# Reading nanobody substitutions against a response regulator

The target is a response regulator from Oceanospirillales, possibly a single domain of it.

Target sequence: MATILLVDDDEQFRYTAKQMLQIDNYRVIEASQGKEAIKALESHHDIELVITDICMPEMDGTELIRSLKERYPSLPVLAISGGQRTLNSRFTLGSARMAGAEQTLTKPISLAKFREAVRESLARSALR

Starting nanobody, numbered sequentially along the chain: EVQLVESGGGLVQAGGSLRLSCVASGIISDDIFLAWYRQPPGNERDWVATIFRESTLYADSVKGRFTVSRDNAKNTLYLQMNSLEPEDTATYYCWDQDDDIWGQGTLVTVSS

All structures and binding effects here are computed, and would need experiments to confirm them.

## 1. F52H

What happens when F52H puts a smaller, more polar ring in the binder's CDR2?

Result: Predicted binding is about the same, and the starting nanobody remains the working design. F52 rests against target Q19, whereas histidine makes no lasting contact, so the phenylalanine's contact seems to contribute little.

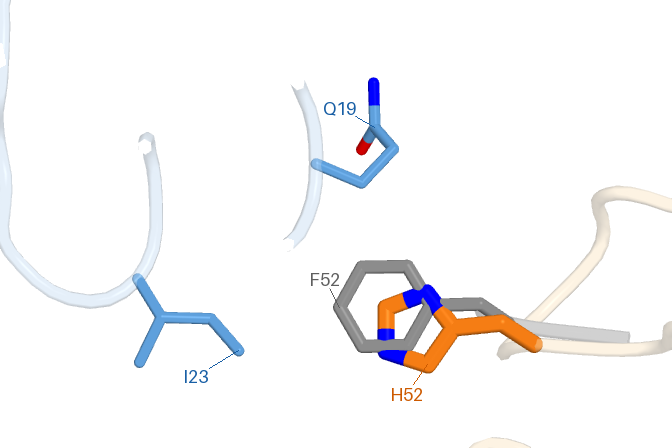
F52H, with the old side chain in gray, the new one in orange, and target Q19 and I23 in blue. Here and below, any dashes link polar atoms that lie close in one sampled model; only those that persist from model to model count as bonds in the text.

## 2. L57F

How does the complex respond to L57F, which gives CDR2 another aromatic ring?

Result: The mutant is predicted to bind worse. Leucine touches target Y15, and phenylalanine reaches Q12 as well, but binder F33 loses its contact with target I23. The larger ring may shift how the binder sits.

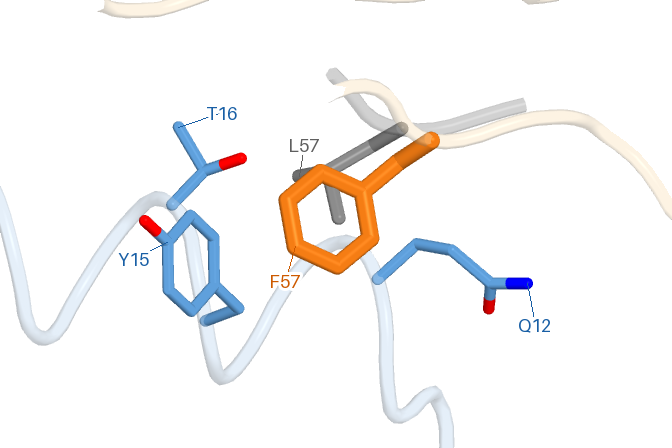
L57F beside target Q12, Y15 and T16.

## 3. Y58N

What follows when Y58N trades a CDR2 ring for a short amide?

Result: The substitution is predicted to destabilize the complex. Y58 only grazes target Q12, and asparagine has no persistent partner on the target. So small a change in contact does not readily explain the loss.

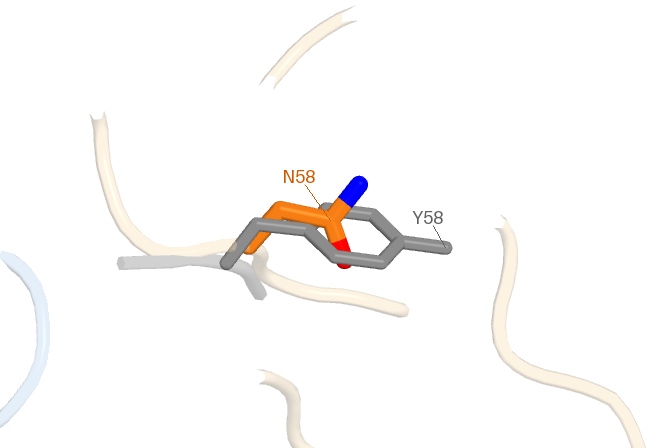
Y58N, with no target residue near enough to be drawn.

## 4. D98G

What does removing a CDR3 side chain through D98G do?

Result: Binding is predicted to be worse. D98 lies against target L111, while the glycine mutant cannot be placed reliably on the target. Lost packing or a more flexible loop could be responsible.

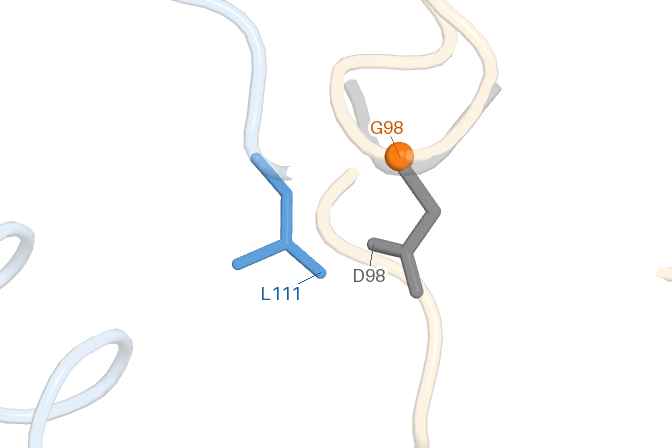
D98G next to target L111.

## 5. L57I

Does it matter that L57I moves a side-chain branch closer to the CDR2 backbone?

Result: This mutant is predicted to bind worse. Isoleucine keeps the contact with target Y15 and adds Q12, so touching more residues is no guarantee of improvement. Its shape may fit less comfortably against this helix.

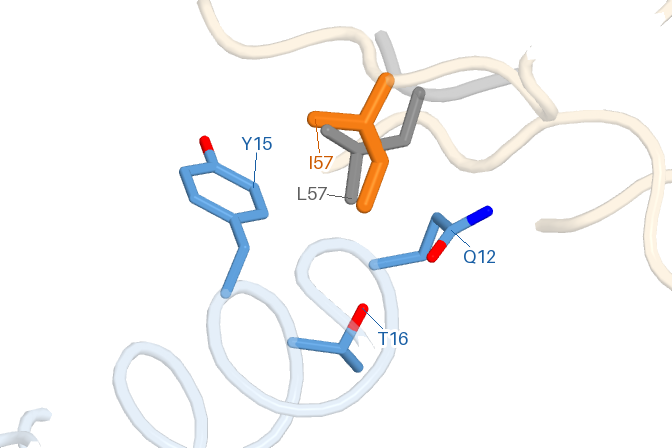
L57I beside target Q12, Y15 and T16.

## 6. Q97A

How does the binder fare when Q97A trims a CDR3 glutamine to a methyl group?

Result: It is predicted to bind far worse. Q97 packs against target M20 and S110, hydrogen-bonds to the backbone of I109, and pairs its own backbone with that of L111. The alanine mutant has no dependable binding arrangement, suggesting that a longer side chain helps seat CDR3.

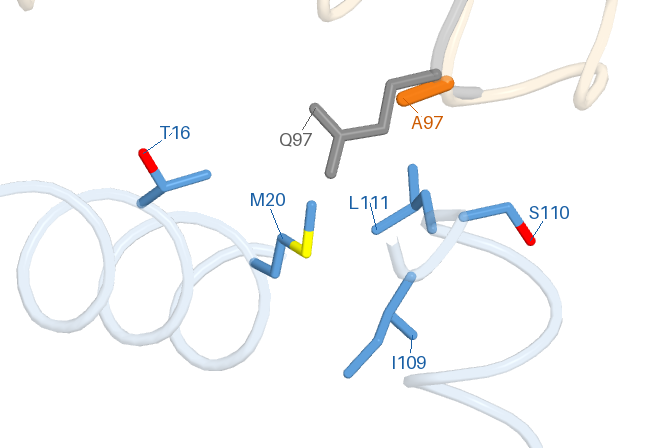
Q97A laid onto the working design's pose, with target T16, M20, I109, S110 and L111.

## 7. L57S

What if L57S makes this CDR2 position small and polar?

Result: Predicted binding is essentially unchanged, and the working design keeps leucine. Serine touches target Q12 instead of Y15, while binder S55 gains a hydrogen bond to target Q19. The gains may offset the lost packing.

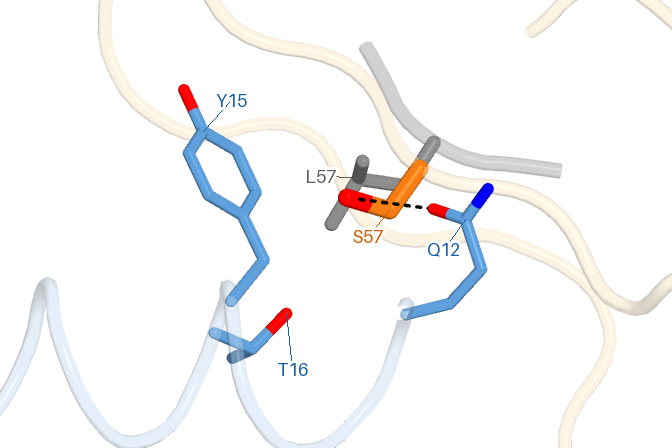
L57S near target Q12, Y15 and T16.

## 8. D100Y

What is the effect of D100Y, which replaces a CDR3 acid with a large aromatic residue?

Result: It is predicted to destabilize the complex greatly. D100 sits against target S110, but with tyrosine the binder's placement becomes uncertain. The ring may be too large, or the negative charge may matter; this mutant cannot separate the two.

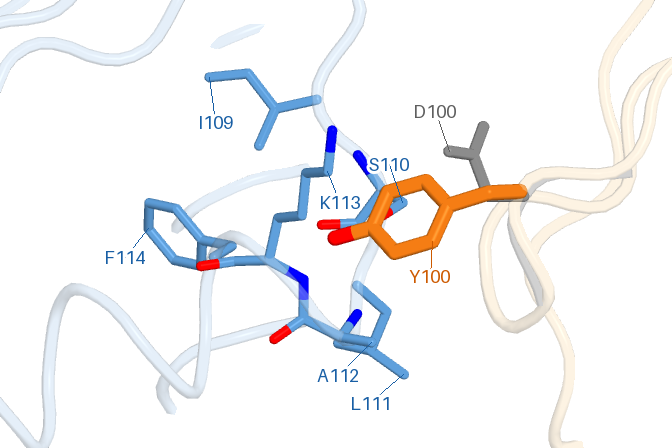
D100Y overlaid on the working design's pose, with target residues I109 through F114.

## 9. F52Y

What comes of adding a hydroxyl to a CDR2 ring with F52Y?

Result: The mutant is predicted to bind better and becomes the working design. Both rings lie against target Q19, so the contacts do not explain the gain. Tyrosine may suit this polar neighbor by adding polarity while keeping the large ring that histidine lacks.

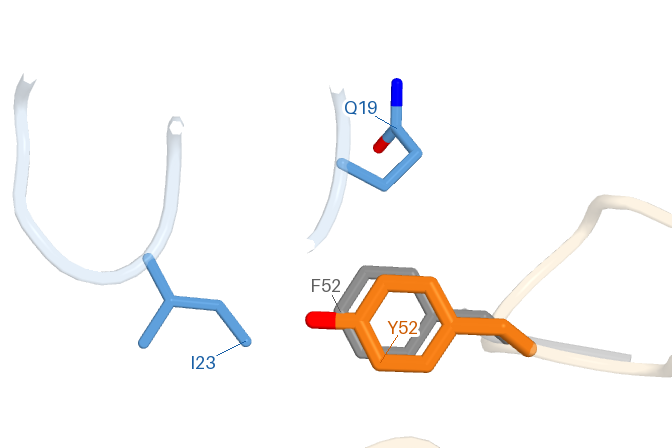
F52Y beside target Q19 and I23.

## 10. F33W

With Y52 in place, how does enlarging a CDR1 ring through F33W play out?

Result: Binding is predicted to be much worse. In the working design, F33 nestles among target T16, Q19, M20, I23 and L111, a largely nonpolar patch. The tryptophan mutant has no trustworthy placement, plausibly because its double ring overfills the space.

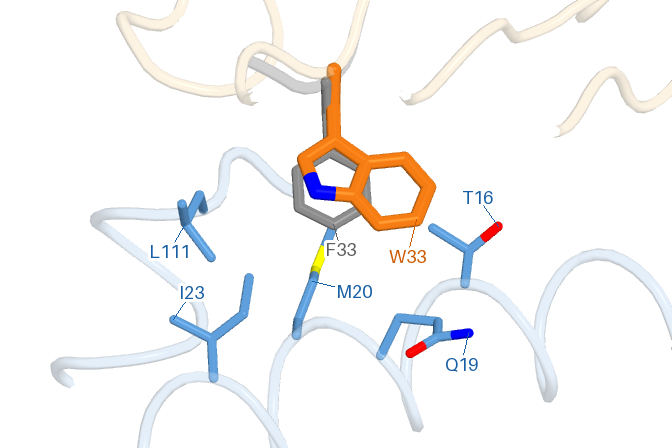
F33W among target T16, Q19, M20, I23 and L111.

## 11. D98F

What happens when D98F puts a hydrophobic ring in CDR3?

Result: The substitution is predicted to destabilize the complex severely. D98 contacts target L111, which might seem a natural partner for phenylalanine, yet no convincing bound arrangement emerges. The position may need something smaller or more polar.

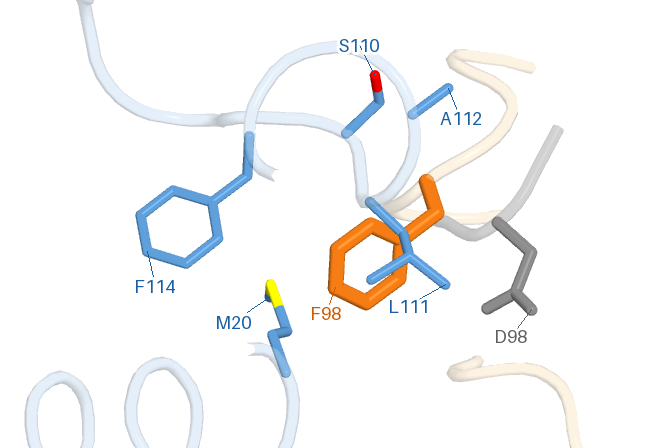
D98F laid onto the working design's pose, with target M20, S110, L111, A112 and F114.

## 12. D98I

How does D98I, a branched aliphatic choice at the same position, compare with the working design?

Result: It is predicted to bind far worse. Aspartate's contact with target L111 gives way to an uncertain pose. A nonpolar neighbor evidently need not call for a nonpolar side chain.

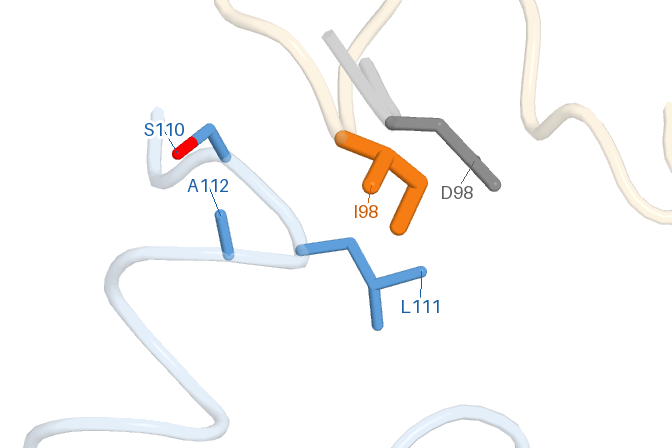
D98I overlaid on the working design's pose, with target S110, L111 and A112.

## 13. L57I

What does L57I do now that CDR2 carries Y52?

Result: Once again the mutant is predicted to bind worse. Here leucine and isoleucine both touch target Q12 and Y15, so their partners cannot account for the difference. Branching next to the backbone remains a plausible cause.

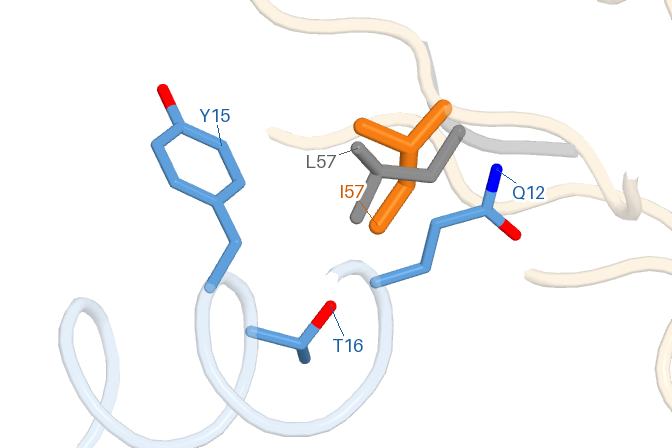
L57I in the Y52 design, beside target Q12, Y15 and T16.

## 14. F33Y

What follows when F33Y adds a hydroxyl to the CDR1 ring?

Result: The complex is predicted to be strongly destabilized. F33 fits against target T16, Q19, M20, I23 and L111, whereas the tyrosine mutant cannot be positioned with confidence. Together with F33W, this suggests little room for extra atoms, and burying a hydroxyl may add a further cost.

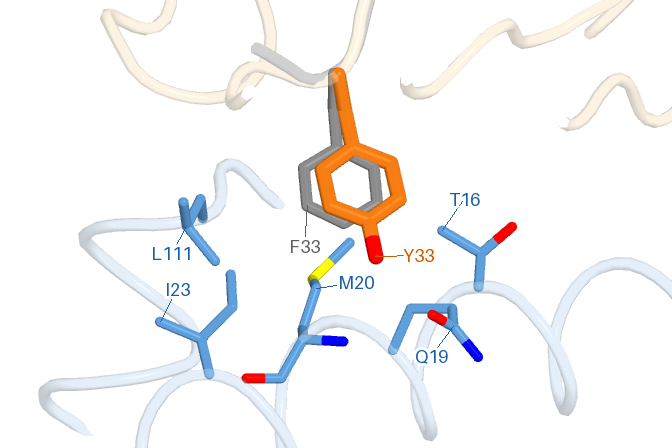
F33Y laid onto the working design's pose, with target T16, Q19, M20, I23 and L111.

## 15. D98S

How does CDR3 take to the small, polar side chain of D98S?

Result: The mutant is predicted to bind much worse. Aspartate rests on target L111, but serine leaves the binding arrangement unresolved. Polarity alone seems insufficient, perhaps because serine is too short.

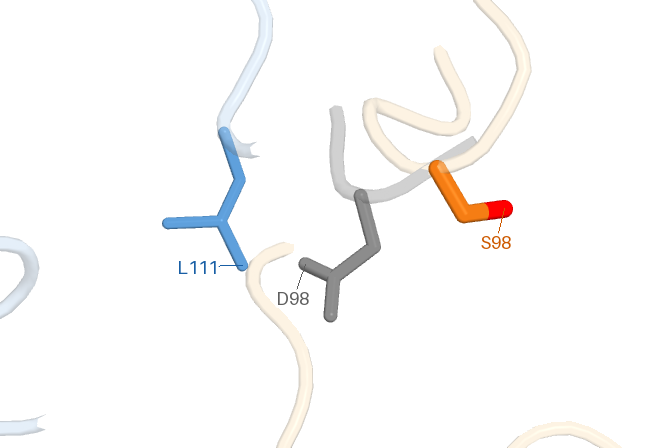
D98S overlaid on the working design's pose, near target L111.

## 16. D98N

What if D98N turns the same CDR3 acid into an amide?

Result: The substitution is predicted to stabilize the complex, and it joins F52Y in the working design. Asparagine touches target L111 just as aspartate does, so no new contact explains the gain. Removing the charge may help only when aspartate's shape and polarity are preserved, since glycine, serine, isoleucine and phenylalanine are also neutral.

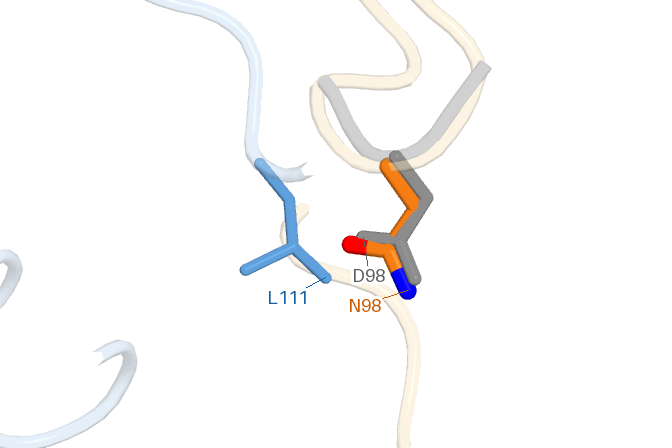
D98N next to target L111.

## 17. Q97M

What does Q97M do by giving CDR3 a nonpolar side chain of similar length?

Result: Predicted binding stays about level, so the working design keeps glutamine. Methionine retains the backbone hydrogen bond with target L111 but loses the bond to I109 and the packing on S110. Meanwhile, binder S55 gains a hydrogen bond to target Q19 and stops packing against Y15. Set beside Q97A, this suggests that length matters more than the amide.

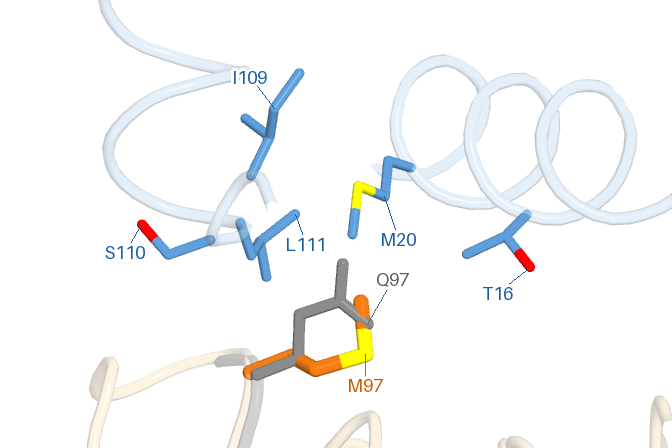
Q97M with target T16, M20, I109, S110 and L111.

## What this target wants from a binder

The best design carries F52Y+D98N. It is predicted to bind far better than the start, and its interface is modelled with confidence.

Final sequence: EVQLVESGGGLVQAGGSLRLSCVASGIISDDIFLAWYRQPPGNERDWVATIYRESTLYADSVKGRFTVSRDNAKNTLYLQMNSLEPEDTATYYCWDQNDDIWGQGTLVTVSS

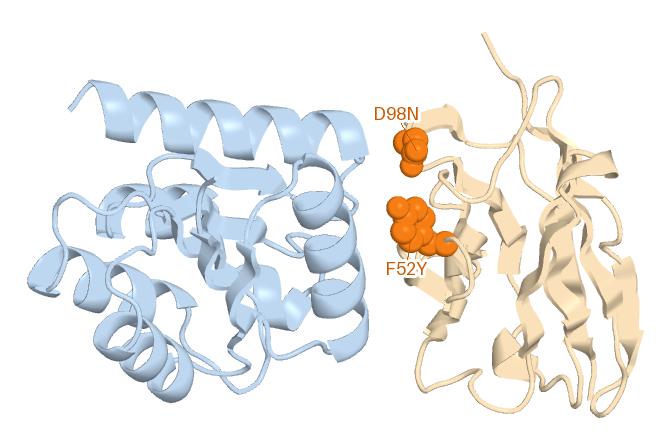
The final complex, with the target in pale blue, the binder in pale orange, and the side chains changed by F52Y+D98N as orange spheres.

The predictions favor a binder that covers both the target helix around Q12 to M20 and the stretch from P108 to L111. On the helix, they favor phenylalanine at binder position 33, against target T16, Q19 and M20, and tyrosine at 52, against target Q19. Binder position 57 accepts leucine or serine. Binder Y58 is worth keeping, and in the final model its backbone hydrogen-bonds to target Q12.

Along the second stretch, the predictions favor a long, unbranched side chain at binder position 97, whose backbone pairs with target L111, together with asparagine at 98 and aspartate over tyrosine at 100. Binder Y37 and W95 also touch this stretch, and W47 and S55 touch the helix, but their preferences are untested.

The choices predicted to weaken binding most are a larger ring at binder position 33, alanine at 97, serine or a bulky hydrophobic residue at 98, and tyrosine at 100. The predictions also disfavor phenylalanine or isoleucine at 57, asparagine at 58 and glycine at 98.